The surface that the nanobody covers on its target is mixed: a helical stretch offers greasy side chains beside polar ones, and neighbouring loops and a strand edge offer exposed backbone. The target is the flagellar protein FliL from Methylococcaceae, possibly a single domain of it. Every structure here is a computed model, and every effect on binding is an estimate derived from such models, with no experimental test behind it.

Target sequence (FliL): MRLSVLLLSFLLMSSWAYANEGSSSGEGGMEYLEITPKITVNLAEPRSYLLVNVQLLAEGPKAVEKLKKHMPAIKHELIMLLSGRSTDSIQTMEQREALRKETAAAIKKTLEHYEDSDGFRDAFFSEFLINY

Starting nanobody sequence: QVQLVESGGGLVQAGGSLRLSCAASGSVSSISNMGWYRQAPGKQREVVATSGYTGRIYYADSVKGRFTISRDNDKNTVDLQMNNLKPEDTADYYCRADHVSDDLQITQYWGQGTQVTVSS

This is the structural model for those sequences.
């Protein structure tokens, strides 16, 4: 009874120690960083606008720090990219996927300008609303 | 502040051509979109063609194949070459530029307009 309890305690201690070692390092996992506030831009049609919620996918806490550091430049570039598009050019799933890829490329290019693109992986739209 | 100056309007026979030009001045470093719009008597203003900062171009269906928009980011100009003009193209034509401030505010600027009249 005493020996069996000691063996069980040792195994639990070992499992706990391994989990803690794996969980506390600066090793990168995938994280989403939401761009806030949501981006609103005017469209080509005089009274139409687009509202988007953009999620940035990054690998590791250093990549997340670099995205936060450059957030003003990223937001400015996205507004430049998205503004003035026609409603006809952003309707279909194919058109929106092309826009998503263009958005991710523009963010990567912005980060490359600062030599801070390492760990940035992708961008996604979690909301995409056209107001006519 | 952005100022837009249009030129090139006038009277032309059906089937003819005109070239409109728009020059932007002032705070021109962050103009995201430029374009041409038109308003015929009794109608709402409509988009004719636009050119985005990265070279993205849009044409309204009514002008595709006849009109060509071109943008020069170094001169901050946007031109509209209008070929094979029809009486239905008669309108006041307006230049628009969208400016993005350092505070990420978007302001639309409009020119005074230039009249295009296409006689049959």
């Amino acid at each position: 009874m005493r020996l069996s309890v000691l063996l069980l305690s040792f195994l639990l201690m070992s499992s706990w120690a391994y989990a803690n070692e794996g969980s506390s390092s600066g090793e990168g996992g995938m994280e989403y960083l939401e761009i806030t506030p949501k981006i609103t831009v005017n469209l080509a049609e005089p009274r139409s606008y687009l509202l988007v919620n953009v999620q940035l996918l990054a690998e590791g806490p250093k990549a997340v720090e670099k995205l936060k550091k450059h957030m003003p430049a990223i937001k400015h570039e996205l507004i430049m990219l998205l503004s003035g598009r026609s409603t006809d050019s952003i309707q279909t799933m194919e058109q929106r996927e092309a826009l998503r890829k263009e958005t991710a490329a523009a963010i990567k290019k912005t980060l490359e300008h600062y030599e801070d693109s390492d760990g940035f992986r992708d961008a996604f739209f979690s909301e995409f609303l056209i107001n006519y | 502040q952005v100022q837009l100056v249009e030129s090139g309007g006038g009277l032309v026979q059906a089937g003819g051509s005109l070239r409109l030009s728009c020059a932007a001045s002032g705070s021109v470093s962050s103009i995201s979109n430029m374009g041409w719009y038109r308003q015929a008597p009794g109608k709402q203003r409509e988009v004719v063609a636009t050119s985005g900062y990265t070279g993205r171009i849009y044409y309204a269906d009514s002008v595709k194949g006849r009109f060509t928009i071109s943008r020069d980011n170094d001169k901050n100009t946007v031109d509209l070459q209008m070929n094979n003009l029809k009486p239905e193209d008669t309108a006041d034509y307006y230049c628009r530029a969208d400016h993005v401030s350092d505070d990420l505010q978007i302001t639309q600027y409009w020119g005074q307009g230039t009249q295009v009249t296409v006689s049959s």

Both chains are numbered sequentially from the first residue shown. In the starting model, the binder's CDR1 and CDR3 meet the target's helical residues K75, H76, I79 and M80. Its CDR2 lies near the target loop S83–S86, while Y37 and R96 hydrogen-bond to the backbone of the target's L43–A44 segment. Each trial alters the parent sequence, meaning the best design so far.

### Trial 1: N33L/L104W

Regarding the target, the N33L/L104W variant is predicted to be a worse binder than the parent sequence, which stays in place. In CDR1, L33 packs against the target's G84 just as N33 does. In CDR3, W104 keeps L104's contacts with K75, H76 and I79 and adds P72, but the binder's V100 loses M80. The larger side chains may fit less comfortably, though the pair cannot be separated and the contacts alone do not settle the matter.

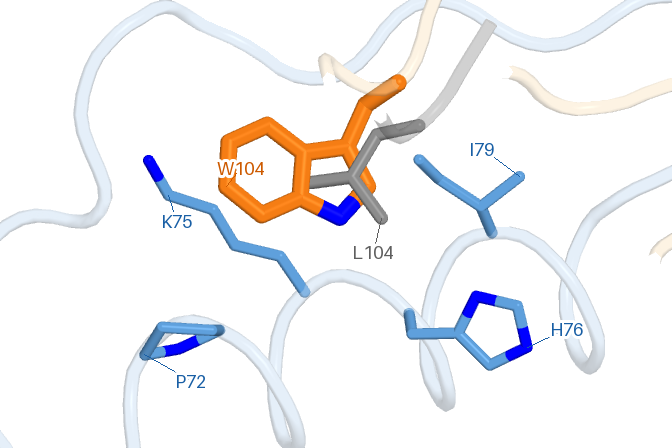
Close-up of L104W near target residues P72, K75, H76 and I79, with the old side chain gray, the new one orange and the target's residues blue. Each close-up shows one of several predicted models, with close polar atoms joined by dashes; only those that persist from model to model count as bonds in the text.

### Trial 2: S32R

Carrying S32R, the binder is expected to attach to the target far less firmly, so the parent sequence is kept. S32, in CDR1, is a small residue resting against the target's M80. With arginine there, the model settles on no reliable placement, and its contacts cannot be read. A plausible reason is that a long, charged side chain is poorly suited to a spot facing a hydrophobic methionine.

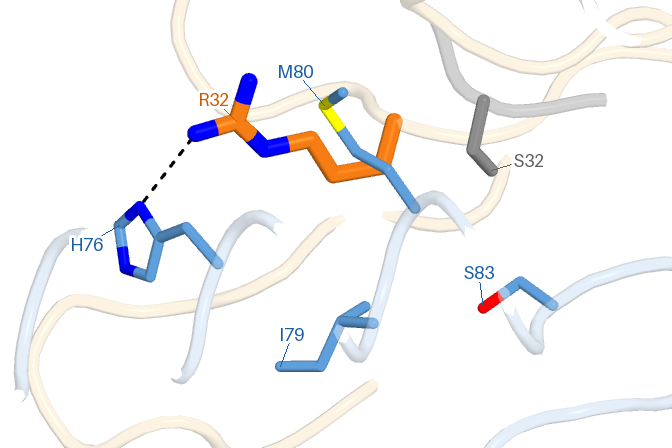
Close-up of S32R near target residues H76, I79, M80 and S83.

### Trial 3: R56I/Y58F

With R56I/Y58F applied, binding to the target is presumably reduced, and the parent sequence remains. Both residues sit in CDR2. R56 hydrogen-bonds to the backbone of the target's S83 and packs against R85, despite the like charges; I56 makes only slight contact with R85 and E102. F58 still packs against S86, as Y58 does. The loss of arginine's polar contact may contribute, but the two substitutions are not tested apart.

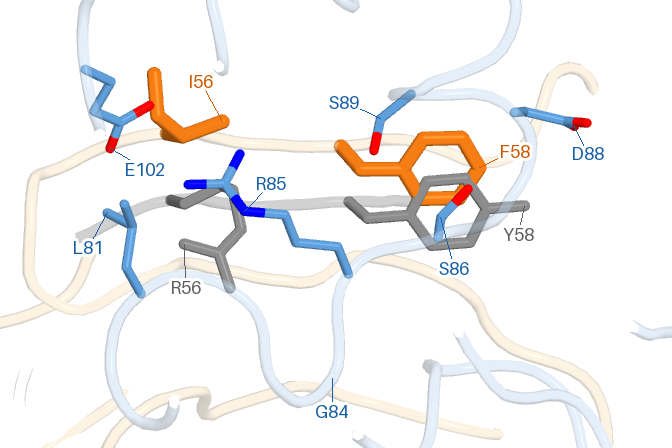
Close-up of R56I and Y58F near target residues G84, R85, S86 and E102.

### Trial 4: I31W/Y53M

The sequence containing I31W/Y53M is modelled as binding the target much more loosely, and it is not carried forward. In CDR1, residue 31 only grazes the target's M80, whether isoleucine or tryptophan. In CDR2, M53 packs against M80 as Y53 does. Elsewhere, R56 gains a salt bridge with E102, while R96 loses its hydrogen bond to the backbone of A44. These modest shifts do not explain so large a predicted drop, nor show which substitution matters more.

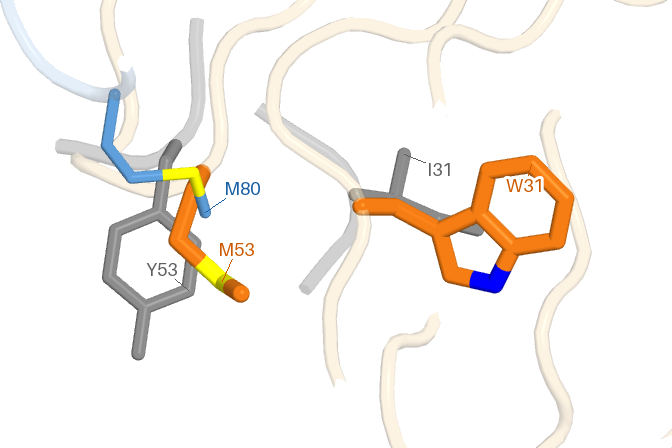
Close-up of Y53M and I31W near target residue M80.

### Trial 5: R96F

When it comes to R96F, predicted binding to the target gets much worse, and the parent sequence stands. R96, in CDR3, hydrogen-bonds through its side chain to the backbone of the target's L43 and A44. The variant has no trustworthy pose from which to read new contacts. Phenylalanine's side chain cannot hydrogen-bond in this way, which probably accounts for part of the loss.

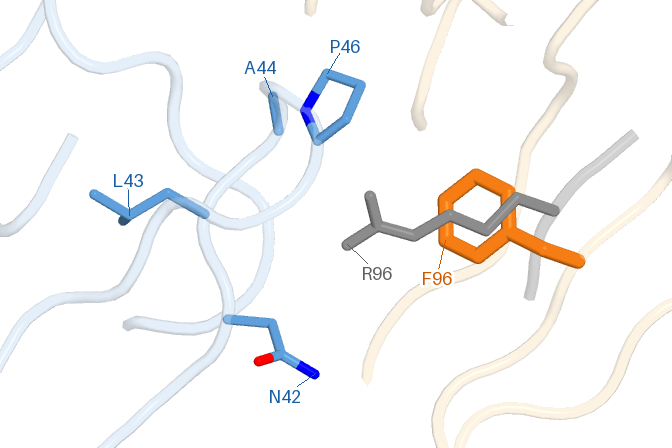
Close-up of R96F near target residues N42, L43, A44 and P46.

### Trial 6: L104H

Regarding the target, the L104H variant is predicted to be about as good a binder as the parent sequence, which is retained. In CDR3, L104 packs against the target's K75, H76 and I79. H104 keeps all three, reaches P72 as well, and hydrogen-bonds to P72's backbone. The new polar contact may offset the loss of a purely hydrophobic side chain.

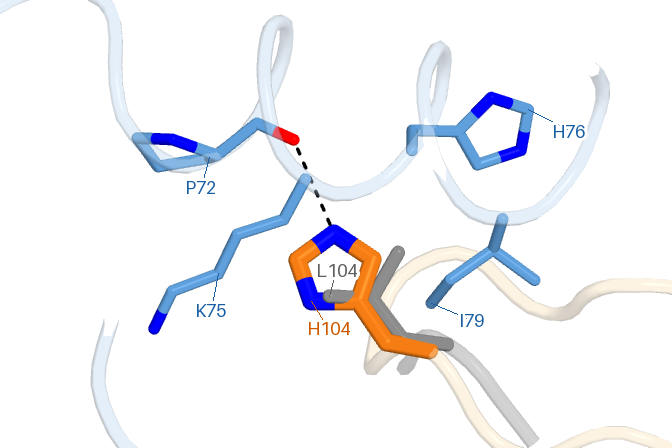
Close-up of L104H near target residues P72, K75, H76 and I79.

### Trial 7: S30I

Carrying S30I, the binder is expected to attach to the target with about equal firmness, and the parent sequence is left unchanged. S30, in CDR1, hydrogen-bonds to the target's H76. I30 gives up that bond and instead packs against H76 and M80, while V100 loses its contact with M80. Hydrophobic contact may roughly compensate for the missing hydrogen bond.

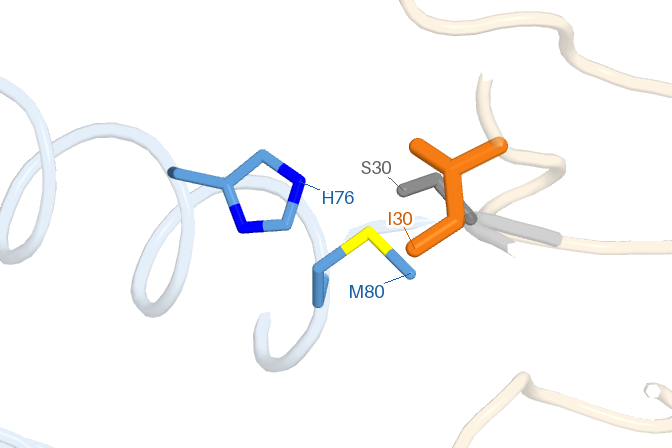
Close-up of S30I near target residues H76 and M80.

### Trial 8: L104P

With L104P applied, binding to the target is presumably reduced, so leucine stays at this CDR3 position. P104 leaves the target's K75, H76 and I79 and packs against P37. S32 and Q108 gain hydrogen bonds to S83 and N42, and I106 now packs against N42, but R96 loses its bond to the backbone of A44 and V100 its contact with M80. Proline's restricted backbone may favour a different loop shape, at the expense of the helical contacts.

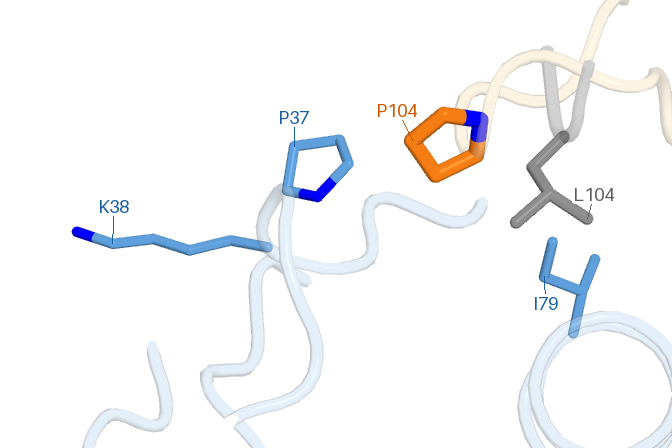
Close-up of L104P, with the old binder laid onto the new pose, near target residues P37, K38 and I79.

### Trial 9: Y58N/L104P

The sequence containing Y58N/L104P is modelled as binding the target more loosely, and the parent sequence persists. In CDR2, Y58 packs against the target's S86, whereas N58 only brushes G84 and S86. In CDR3, P104 again exchanges K75, H76 and I79 for P37. New hydrogen bonds from S32 and D98 to S83 do not appear to compensate. Since L104P alone is also predicted to weaken binding, the contribution of Y58N remains unknown.

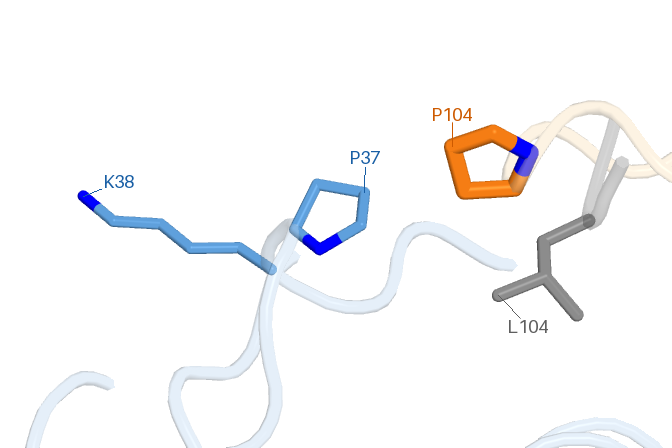
Close-up of L104P from the Y58N/L104P variant, with the old binder laid onto the new pose, near target residues P37 and K38.

### Trial 10: S30Y/S101H

Now, for S30Y/S101H, predicted binding to the target gets worse, and neither substitution is adopted. In CDR1, Y30 replaces S30's hydrogen bond to the target's H76 with packing against H76 and M80. In CDR3, S101 scarcely meets H76, and H101 has no lasting contact. V100 also loses M80, although T50 gains a hydrogen bond to the backbone of G84. The added bulk may crowd this region, but the two changes are not separated.

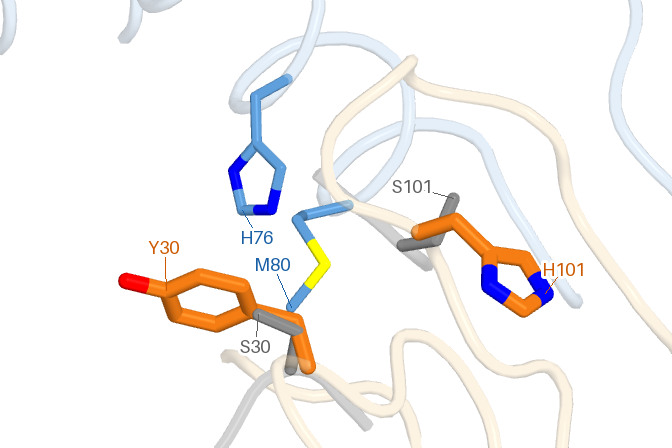
Close-up of S30Y and S101H near target residues H76 and M80.

### Trial 11: N33S

Regarding the target, the N33S variant is predicted to be a better binder than the parent sequence, and it becomes the new parent. In CDR1, N33 packs against the target's G84, while the smaller S33 touches S83 and G84 only lightly. Elsewhere, Y58 gains a hydrogen bond to D88 and D98 one to S83. A smaller side chain may let the neighbouring loops settle closer.

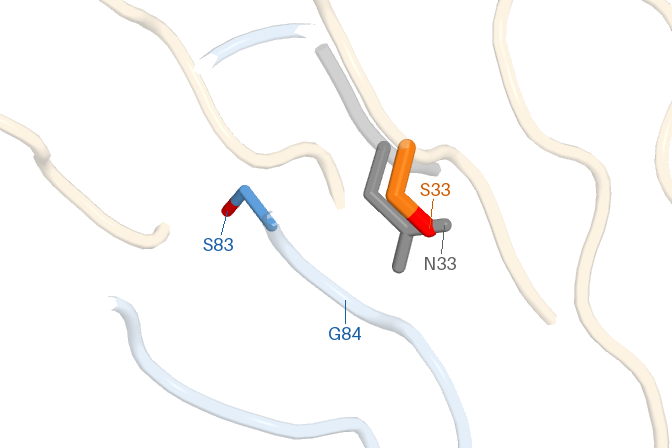
Close-up of N33S near target residues S83 and G84.

### Trial 12: S32A/H99Q

Carrying S32A/H99Q, the binder is expected to attach to the target more firmly than the S33 parent, and both substitutions are carried forward. In CDR1, A32 still packs against the target's M80; in CDR3, residue 99 has no steady target contact before or after. S30 gains a hydrogen bond to H76, while Y53, Y58 and D98 lose theirs to E77, D88 and S83. Alanine's nonpolar character may suit M80, but the contacts do not clearly explain the gain, and the credit cannot be divided.

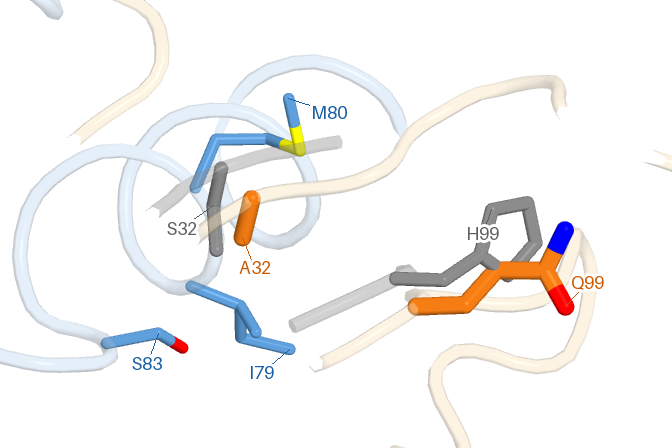
Close-up of S32A and H99Q near target residues I79, M80 and S83.

### Trial 13: S33K

With S33K applied, binding to the target is presumably much reduced, and S33 is kept. This CDR1 serine lies lightly against the target's S83 and G84. With lysine, the model finds no dependable pose, so no replacement contacts can be described. A long, charged side chain is probably too large for a position where serine fits.

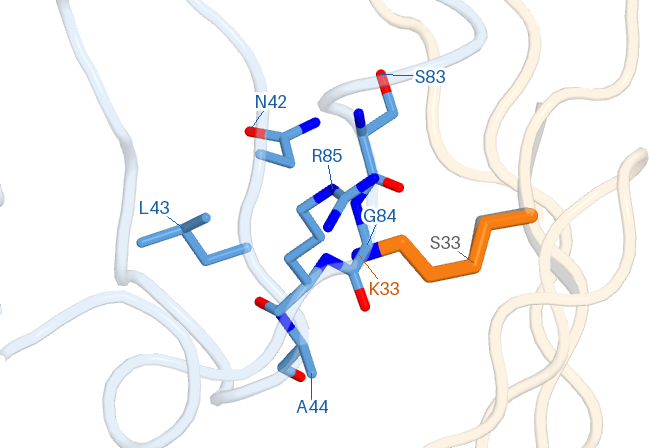
Close-up of S33K, with the variant laid onto the earlier design's pose, near target residues S83, G84 and R85.

### Trial 14: R56S

The sequence containing R56S is modelled as binding the target more loosely, and the parent sequence is unchanged. In this parent, CDR2's R56 forms a salt bridge with the target's E102 and packs against R85 despite the like charge. S56 only skims R85. T54 gains packing against L81, while V47 loses A44. The missing salt bridge is a likely contributor, since serine carries no charge.

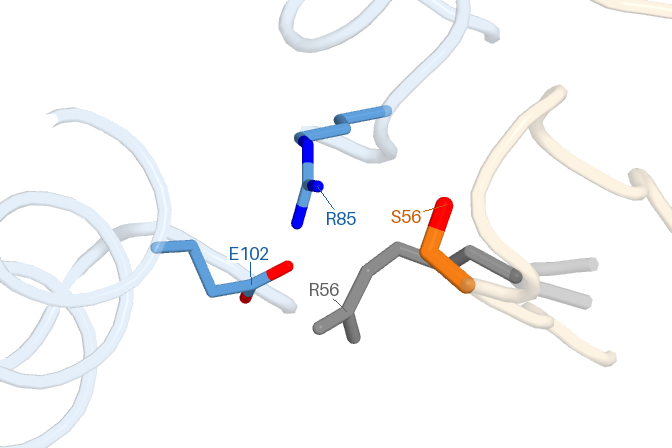
Close-up of R56S near target residues R85 and E102.

### Trial 15: R96F

When it comes to R96F, now tried in the newer parent, predicted binding to the target again gets much worse, and arginine remains. R96 hydrogen-bonds to the backbone of the target's L43 and A44; F96 keeps no steady contact. Y37 and V47 also lose packing against A44, and V100 loses M80, while Y58 gains A44 and D98 a hydrogen bond to N42. As before, phenylalanine cannot supply the polar side-chain contact, which probably matters here.

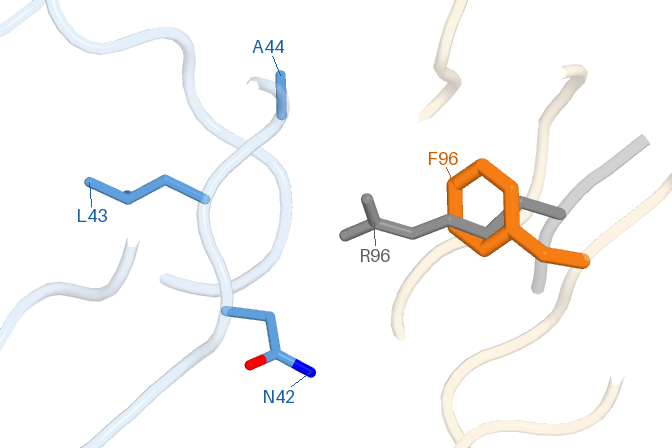
Close-up of R96F in the newer parent, near target residues N42, L43 and A44.

### Trial 16: S33G/Y53W

Regarding the target, the S33G/Y53W variant is predicted to be a far worse binder than the parent sequence, which is retained. In CDR1, G33 loses S33's light contact with the target's S83 and G84. In CDR2, W53 packs against M80 as Y53 does. These contacts explain little of so large a predicted loss, and the pair leaves each substitution's share unresolved.

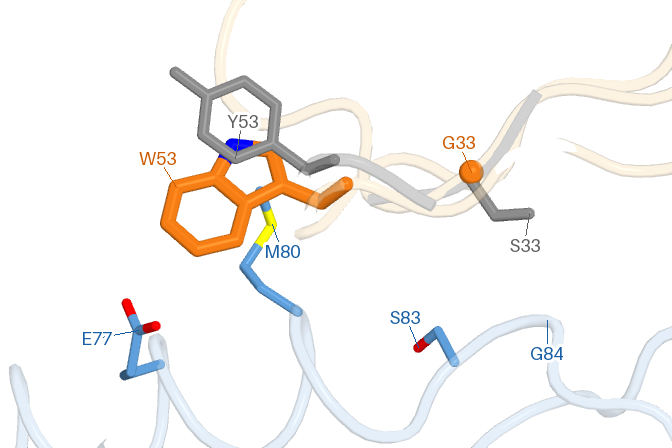
Close-up of Y53W and S33G near target residues E77, M80, S83 and G84.

### Trial 17: D98L

Carrying D98L, the binder is expected to attach to the target more firmly, and the substitution is accepted. In CDR3, D98 barely meets the target's N42, whereas L98 packs against both N42 and S83. Y53 gains a hydrogen bond to E77, while R96 loses its bond to the backbone of A44 but keeps the one to L43. The larger nonpolar side chain probably gains from this added packing.

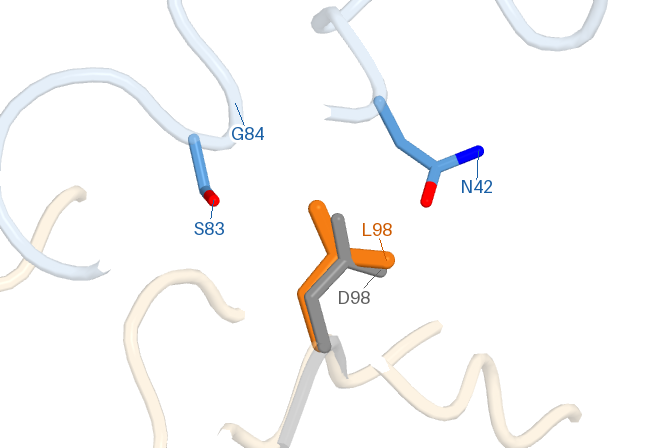
Close-up of D98L near target residues N42, S83 and G84.

### The resulting design

The best design overall is the one reached with D98L. It combines S32A, N33S, D98L and H99Q, and is predicted to bind far better than the starting sequence.

Final nanobody sequence: QVQLVESGGGLVQAGGSLRLSCAASGSVSSIASMGWYRQAPGKQREVVATSGYTGRIYYADSVKGRFTISRDNDKNTVDLQMNNLKPEDTADYYCRALQVSDDLQITQYWGQGTQVTVSS

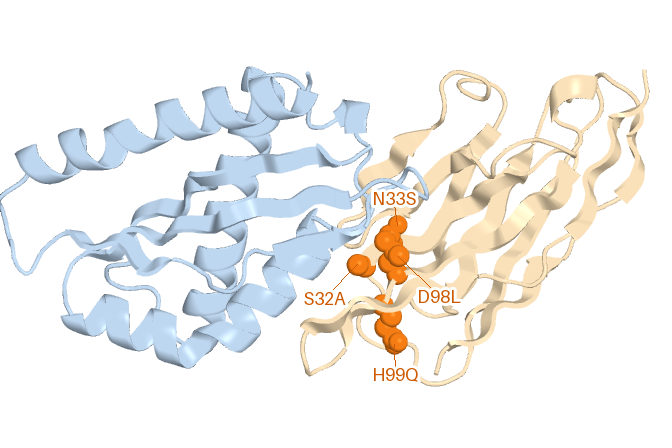
The whole final complex, with the target pale blue, the binder pale orange and the side chains that differ from the start shown as orange spheres.

### What this target wants from a binder

The predictions favor a binder that combines hydrophobic packing on the target's helical H76–M80 stretch with polar contacts along its loops. Position 96 calls for arginine, which reaches the backbone of L43 and, in some models, A44; phenylalanine is predicted to fail there in both parents. Position 56 also favors arginine, near R85 and E102, since serine alone is predicted to weaken binding.

In CDR1, position 33 favors small, polar serine over asparagine, and lysine is best avoided; leucine and glycine appear only in unfavourable pairs. Position 32 does not tolerate arginine, while alanine is promising but tested only alongside H99Q. Position 30 accepts serine or isoleucine about equally.

In CDR3, position 98 favors leucine over aspartate. Position 104 accepts leucine or histidine, but proline is best avoided. Tyrosine remains the safer choice at positions 53 and 58, although its replacements there are tested only in combination.